# Mutating a helical minibinder against the thioesterase PaaI

The starting design is a 75-residue helical minibinder that cannot be placed with confidence on its target, the acyl-coenzyme A thioesterase PaaI. All structures and effects here come from comparing computed models of the interface, not from measurement.

Target sequence: MTIQEFLQGDKFALYAGVELTEVGSGWAKARMEIQPMHLNGGGVCQGGALFTLADLAFAAATNSHGLLTFSITSSINFFKSEREGFLYAEAREVFDHKRLANCEVRITNEAGELIATFNGTGYRKDVRLPFDPVQ

Starting binder: QSVREQVERLYDQLADILDRIDDGDDDQEDLLRRLGDISQAIASVARAASDDPELQEVLASLQRMVDELSDELFN

Modelled complex:
């Protein structure tokens, strides 16, 4: 099985329309097209949808090494509202460590403007995932 | 020891605390003491890495985890 197939098990992210577009060793890219269901009462993409997009990219990047990795802390900062179009998440691990993952995610719109940043720490269990480490 | 090696050691120490918590270790006094030691070491490494913004962000994330675990253990 591939890491993409493994992440399809996240039914919540799948329902939200989050799509993993690229994955490498310690990094990933995902996207989500804003839909009416994503909008809050103010008519802009709700923070929970942004978090879900970032969290899938984080999971892809941190689990790319083939070891089960759980998010244990996450934070998100919002910089710009968006109401339509695609949002793009780019996740990158910012420090190599065999037991903990520290990963940043940036969310941008189609114009390349920064929408949100996400930082998380993952805890690597001594459990192999059903795919080889991504190259 | 390089600054990056010192950061790696801080991650090792935090991971050891997480392993103890995951294993059901409830020696709160010792766990809190070790978290305090990590916090002091973070401050020292942050001074040594003052011109490395990527390491500063990593250290800030590590300090946030230490604070959250300390709060959970204190309660």
């Amino acid at each position: 099985m591939t890491i993409q197939e493994f992440l399809q098990g996240d039914k919540f992210a799948l329902y939200a329309g989050v799509e993993l577009t690229e994955v490498g060793s310690g990094w990933a890219k995902a996207r989500m097209e804003i839909q009416p269901m994503h909008l809050n009462g103010g008519g802009v993409c709700q923070g929970g949808a942004l978090f879900t997009l970032a969290d899938l990219a984080f999971a892809a990047a941190t689990n790319s090494h083939g070891l089960l990795t759980f998010s244990i802390t996450s934070s998100i900062n919002f910089f710009k509202s968006e109401r339509e179009g695609f949002l793009y998440a780019e996740a990158r691990e910012v420090f190599d460590h065999k037991r903990l993952a520290n990963c940043e995610v940036r969310i941008t719109n189609e114009a390349g403007e920064l929408i949100a940043t996400f930082n998380g720490t993952g805890y690597r269990k001594d459990v192999r995932l059903p795919f080889d480490p991504v190259q | 020891q390089s600054v990056r090696e010192q950061v790696e050691r801080l991650y090792d120490q935090l991971a050891d605390i997480l392993d103890r918590i995951d294993d059901g270790d409830d020696d709160q006094e010792d766990l809190l003491r070790r978290l305090g030691d990590i916090s002091q070491a973070i401050a020292s490494v942050a001074r040594a890495a003052s011109d490395d913004p990527e390491l500063q962000e990593v250290l800030a994330s590590l300090q946030r985890m230490v604070d959250e675990l300390s709060d959970e253990l204190f309660n």

Each candidate mutates the baseline, the best binder so far, and is compared with it. Mutated residues always belong to the binder.

## Along binder helices 1 and 3

Is E8R, on helix 1, predicted to bind worse than the baseline? No, they are comparable, so the start stays. R8 does take up a defined position, against target F95 and hydrogen-bonded to the backbone of target D96.

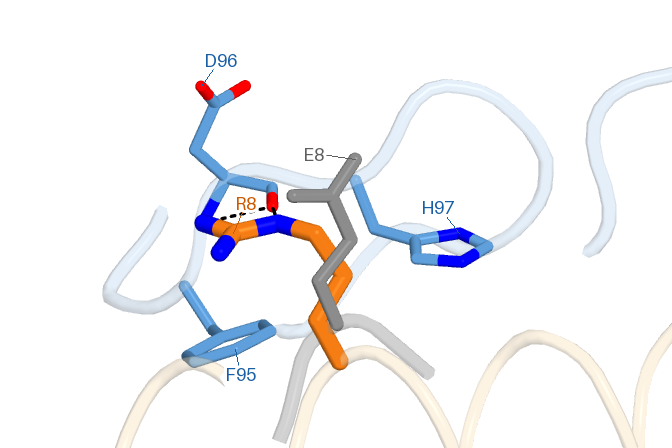
E8R beside target F95, D96 and H97, with the old side chain gray, the new one orange and target residues blue. In every panel, a dashed line is a polar contact in that particular model; the discussion ignores those that don't recur across predictions.

Judge A15Y with E54M, on helices 1 and 3, where no contacts are yet established: does predicted binding drop? Yes, it drops. The binder remains unplaced, so contacts cannot say why.

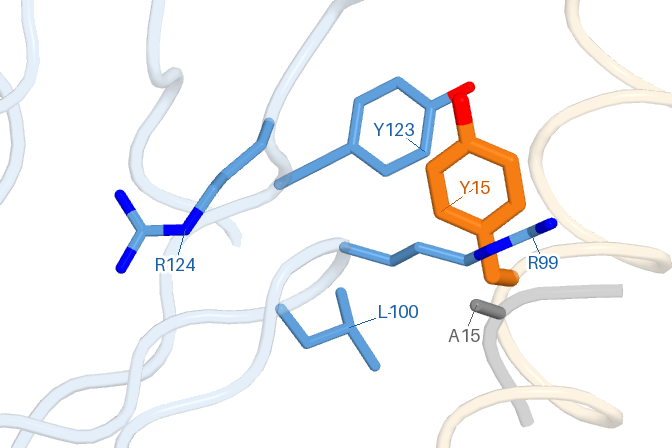
A15Y with target R99, L100 and Y123.

What is the expected affinity change for E8L with D19N, which removes two helix 1 negative charges with no known partners? A decrease. Again, no reliable arrangement emerges to explain it.

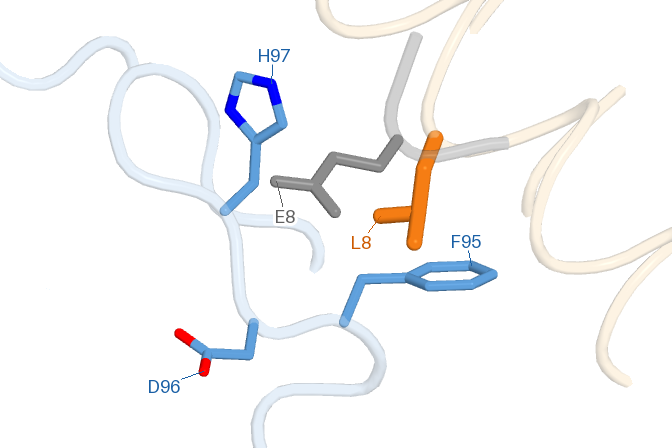
E8L with target F95, D96 and H97.

Is Y11M with E68D, on helices 1 and 3 of the unplaced start, predicted to bind worse? No, it is far better and becomes the baseline. M11 nestles among target F95, H97 and L100, while D68 hydrogen-bonds to target T73. Flexible methionine may fit this largely nonpolar patch better than bulky tyrosine, though neither mutation is tested alone.

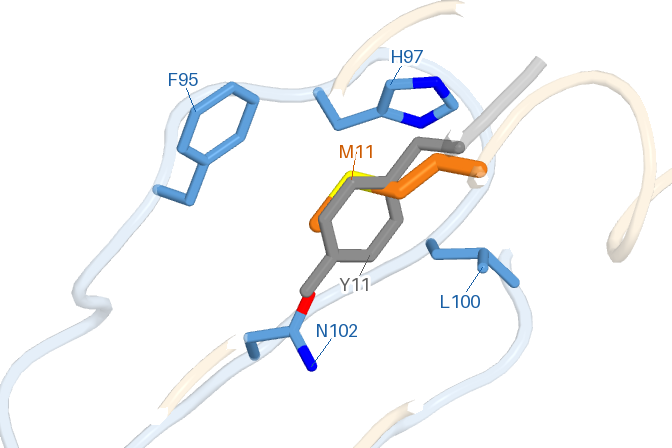
Y11M with target F95, H97, L100 and N102.

## The target's F95 loop and its surroundings

On helix 1, V7 touches target F95 and L18 rests on target Y123. Judge V7W with L18K: does modelled binding drop? Yes, steeply, and the binder loses its defined placement. Tryptophan may crowd the loop, or lysine may bring charge into a nonpolar contact.

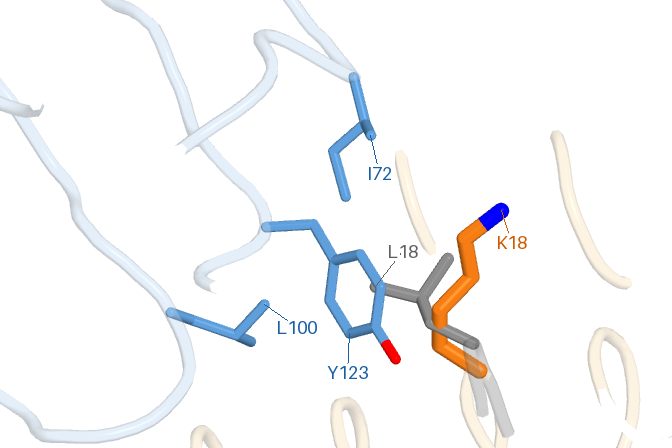
L18K with target I72, L100 and Y123.

A48, on helix 2, has no lasting contact with the target. What is the expected affinity change for A48E? None to speak of, and alanine stays. Glutamate finds no partner either, probably because the position lies outside the interface.

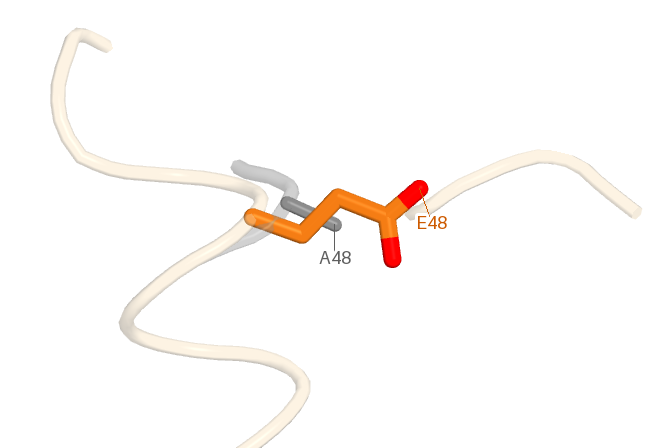
A48E, with no target residue near enough to draw.

Binder E8 lies against target H97 and shares a backbone hydrogen bond with it; binder E54 touches target V94 and forms a salt bridge with target R92. Is E8R with E54T predicted to bind worse than the baseline? No, it is better, and both carry forward.

R8 keeps the H97 contacts and adds packing against target F95 and a hydrogen bond to the target's D96 backbone. T54 still touches V94 but gives up the salt bridge. Arginine's reach may help, although E8R alone made little difference in the starting design, and the credit here cannot be divided.

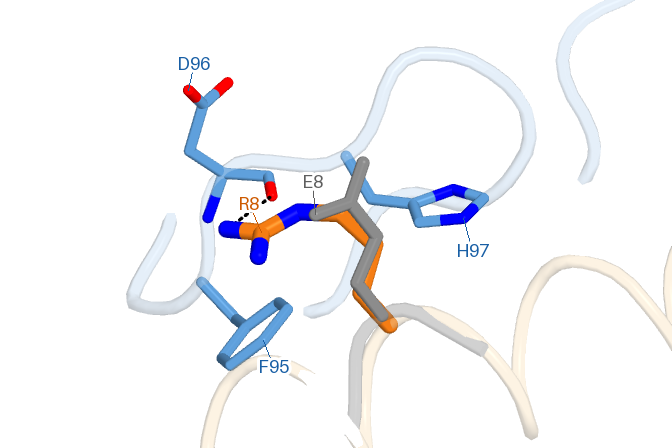
E8R with target F95, D96 and H97.

Binder M11 sits among target F95, H97 and L100. Judge M11E: does predicted binding drop? Yes, sharply, leaving no dependable model of the complex. This single mutation suggests that the patch cannot repay the cost of stripping water from a carboxylate.

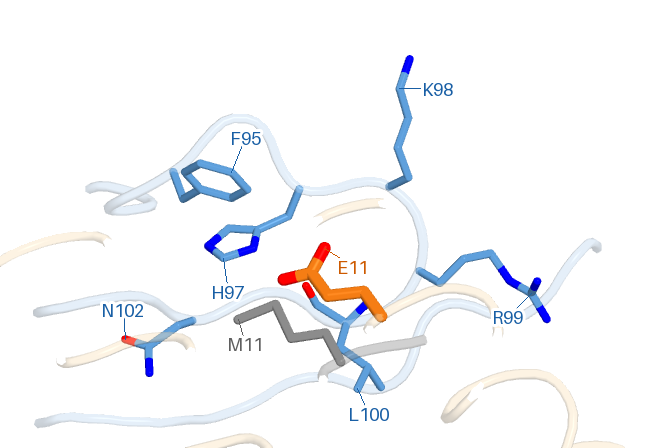
M11E with target F95, H97, L100 and their neighbours.

R4 on helix 1 and L55 on helix 3 both lean on target F95. What is the expected affinity change for R4H with L55P? A large decrease, and the binder's position becomes uncertain. Proline may distort helix 3, while histidine may be too short to replace arginine's contact.

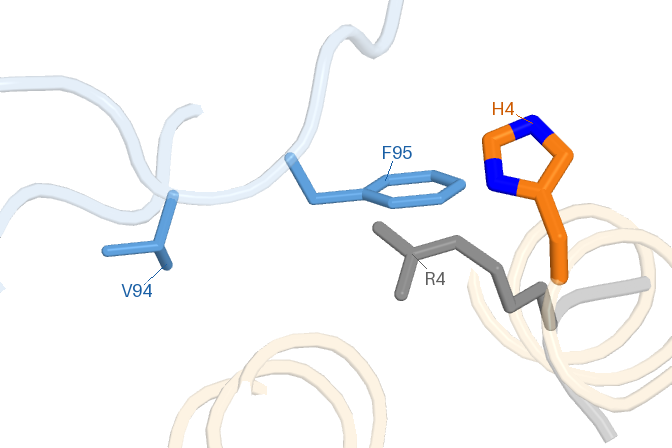
R4H with target V94 and F95.

Binder R8 engages target F95, D96 and H97, and binder D22 pairs with target K125. Is R8K with D22E predicted to bind worse? No, it is comparable, and the baseline stands.

K8 loses only the D96 hydrogen bond, while E22 keeps the salt bridge and adds a hydrogen bond to target Y123. Elsewhere, binder R4, T54 and E57 gain contacts with target V94, E104 and N119, respectively. Both mutations preserve charge, which may be why they are tolerated.

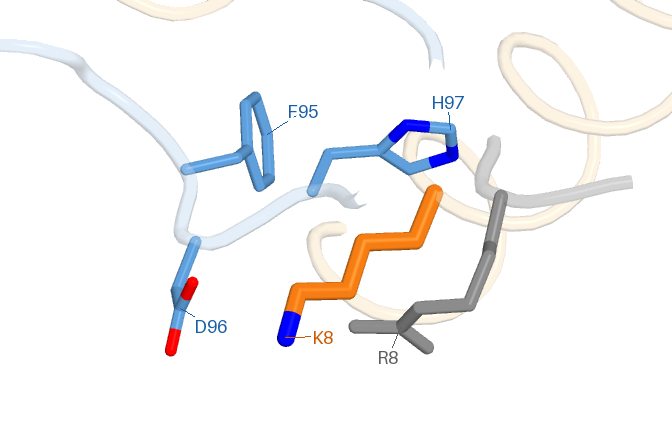
R8K with target F95, D96 and H97.

Binder R4 touches target F95, binder M11 meets target F95, H97 and L100, and binder A15 abuts target R99 and L100. Judge R4I, M11L and A15M together: does computed binding drop? Yes, greatly, and no trustworthy placement remains. All three replacements are hydrophobic, so shape may matter too: branched leucine could fit poorly, or methionine could overfill alanine's space.

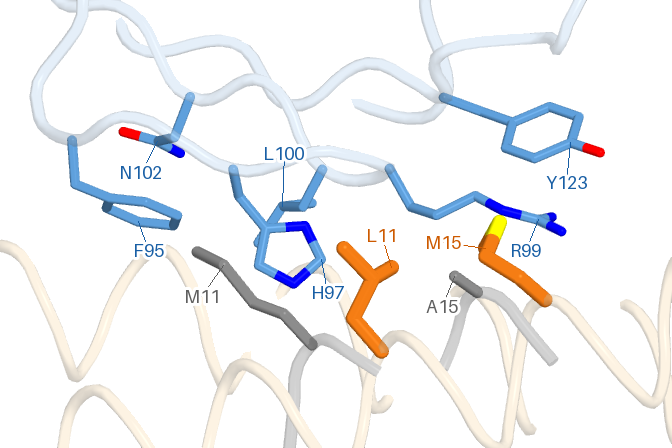
M11L and A15M with target F95, H97, R99 and L100.

## The target's strands and neighbouring loop

On helix 3, E57 grazes target N119, M65 lies against target I72, T73 and T121, and F74 has no consistent partner. What is the expected affinity change for E57R, M65V and F74Q? An increase, and all three join the baseline.

R57 lies along target E104 and forms a salt bridge with it, V65 keeps methionine's partners, and Q74 stays free. Reversing a negative charge near E104 plausibly helps, but that mutation is not isolated.

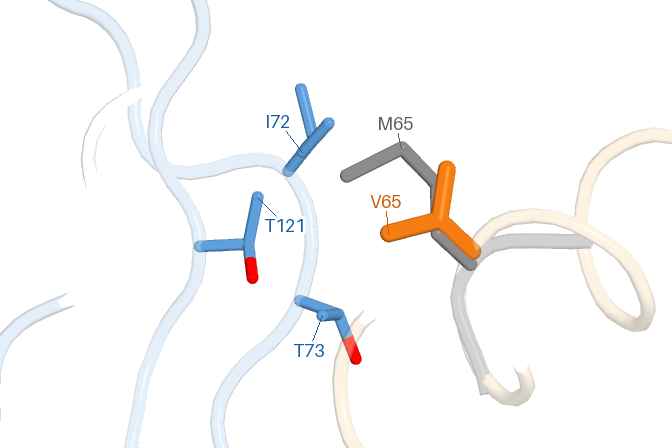
M65V with target I72, T73 and T121.

Binder R4 contacts target F95, binder A15 touches target R99 and L100, and binder R57 pairs with target E104. Is the candidate with R4V, A15D and R57K predicted to bind worse? Yes, far worse, and it no longer docks convincingly. Aspartate may be too large or polar beside L100, though losing either arginine could also contribute.

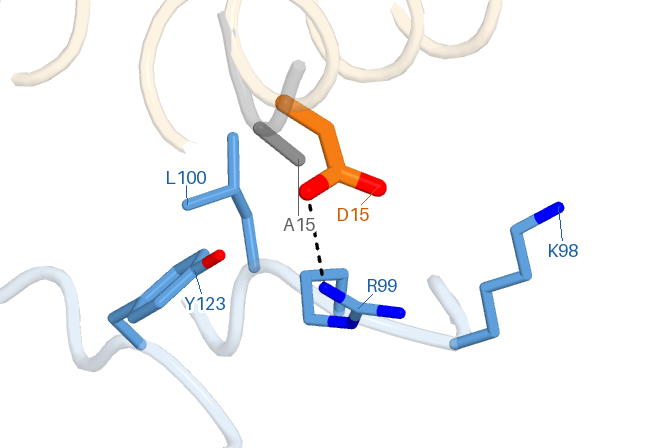
A15D with target K98, R99, L100 and Y123.

Binder D68 now only brushes target T73. Judge D68K: does predicted binding drop? No, it climbs, and K68 is kept. Lysine lies across target I72 and T73, while binder V65 loses its T73 contact. The long hydrocarbon stem probably covers surface that aspartate cannot reach.

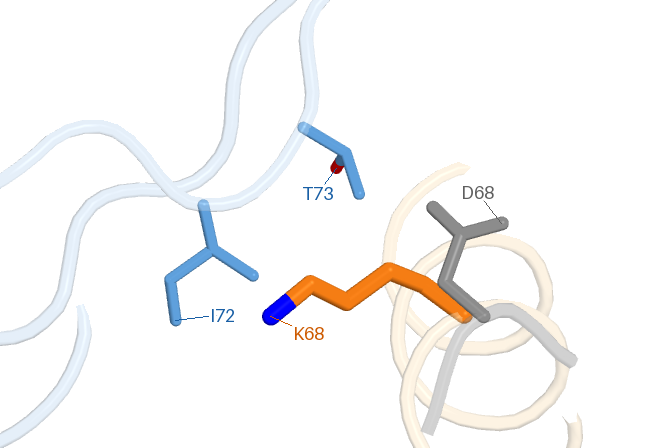
D68K with target I72 and T73.

Neither Q28 on helix 2 nor D71 on helix 3 stays in touch with the target. What is the expected affinity change for Q28K with D71R? Essentially none, so neither is kept. Binder D12 gains a backbone hydrogen bond with target R99, but both new side chains remain unengaged, which likely explains the small effect.

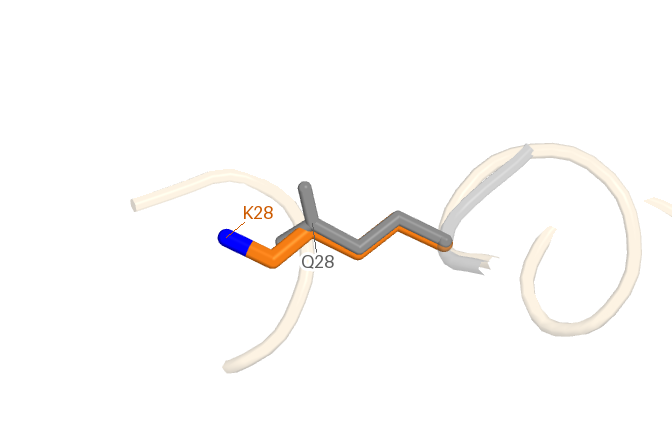
Q28K, with no target residue near enough to draw.

Binder R8 contacts target F95 and the D96 backbone, while binder V65 rests on target I72 and T121. Is R8E with V65M, restoring two starting residues, predicted to bind worse? Yes, worse, and the baseline stands.

E8 touches target F95 and H97 but lacks the D96 bond, and M65 keeps valine's partners. Binder R4 and V58 gain loop contacts, whereas binder L14, L18 and R64 lose contacts with target L100, I72 and N119, respectively. The pair may shift the helices unfavorably across the strands.

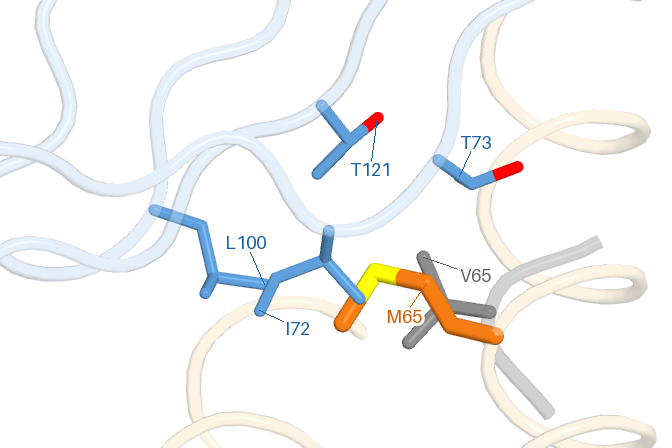
V65M with target I72, T73, L100 and T121.

## What PaaI wants from a binder

The best design is the D68K candidate, predicted to bind far better than the start. Relative to that start, it carries E8R, Y11M, E54T, E57R, M65V, E68K and F74Q.

Final binder: QSVREQVRRLMDQLADILDRIDDGDDDQEDLLRRLGDISQAIASVARAASDDPTLQRVLASLQRVVDKLSDELQN

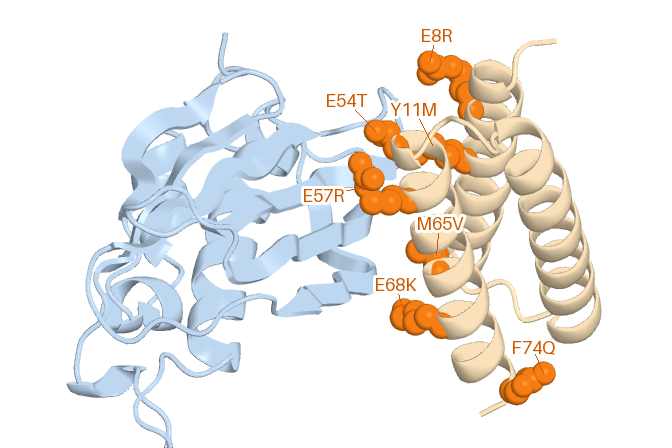
The final complex, with the target pale blue, the binder pale orange and side chains that differ from the start as orange spheres.

On binder helix 1, the predictions favor flexible, nonpolar M11 against target F95, H97 and L100, a long positive side chain at position 8, and small alanine at 15. Binder R4, V7, L14 and L18 extend the packing. Acidic residues at 16, 19 and 22 pair with target R99 or K125.

On helix 3, they favor lysine at 68 over target I72 and T73 and, as part of a combination, arginine at 57 and compact valine at 65. Binder T54, L55 and V58 add packing, while S61 and R64 hydrogen-bond to the target's strands.

The predictions offer little reward for adding charge at binder positions 28, 48 or 71, and they clearly disfavor glutamate at 11. Less certainly, because these mutations come in groups, they argue against bulk at 7 or 15, charge at 15 or 18, shorter side chains at 4, and proline at 55.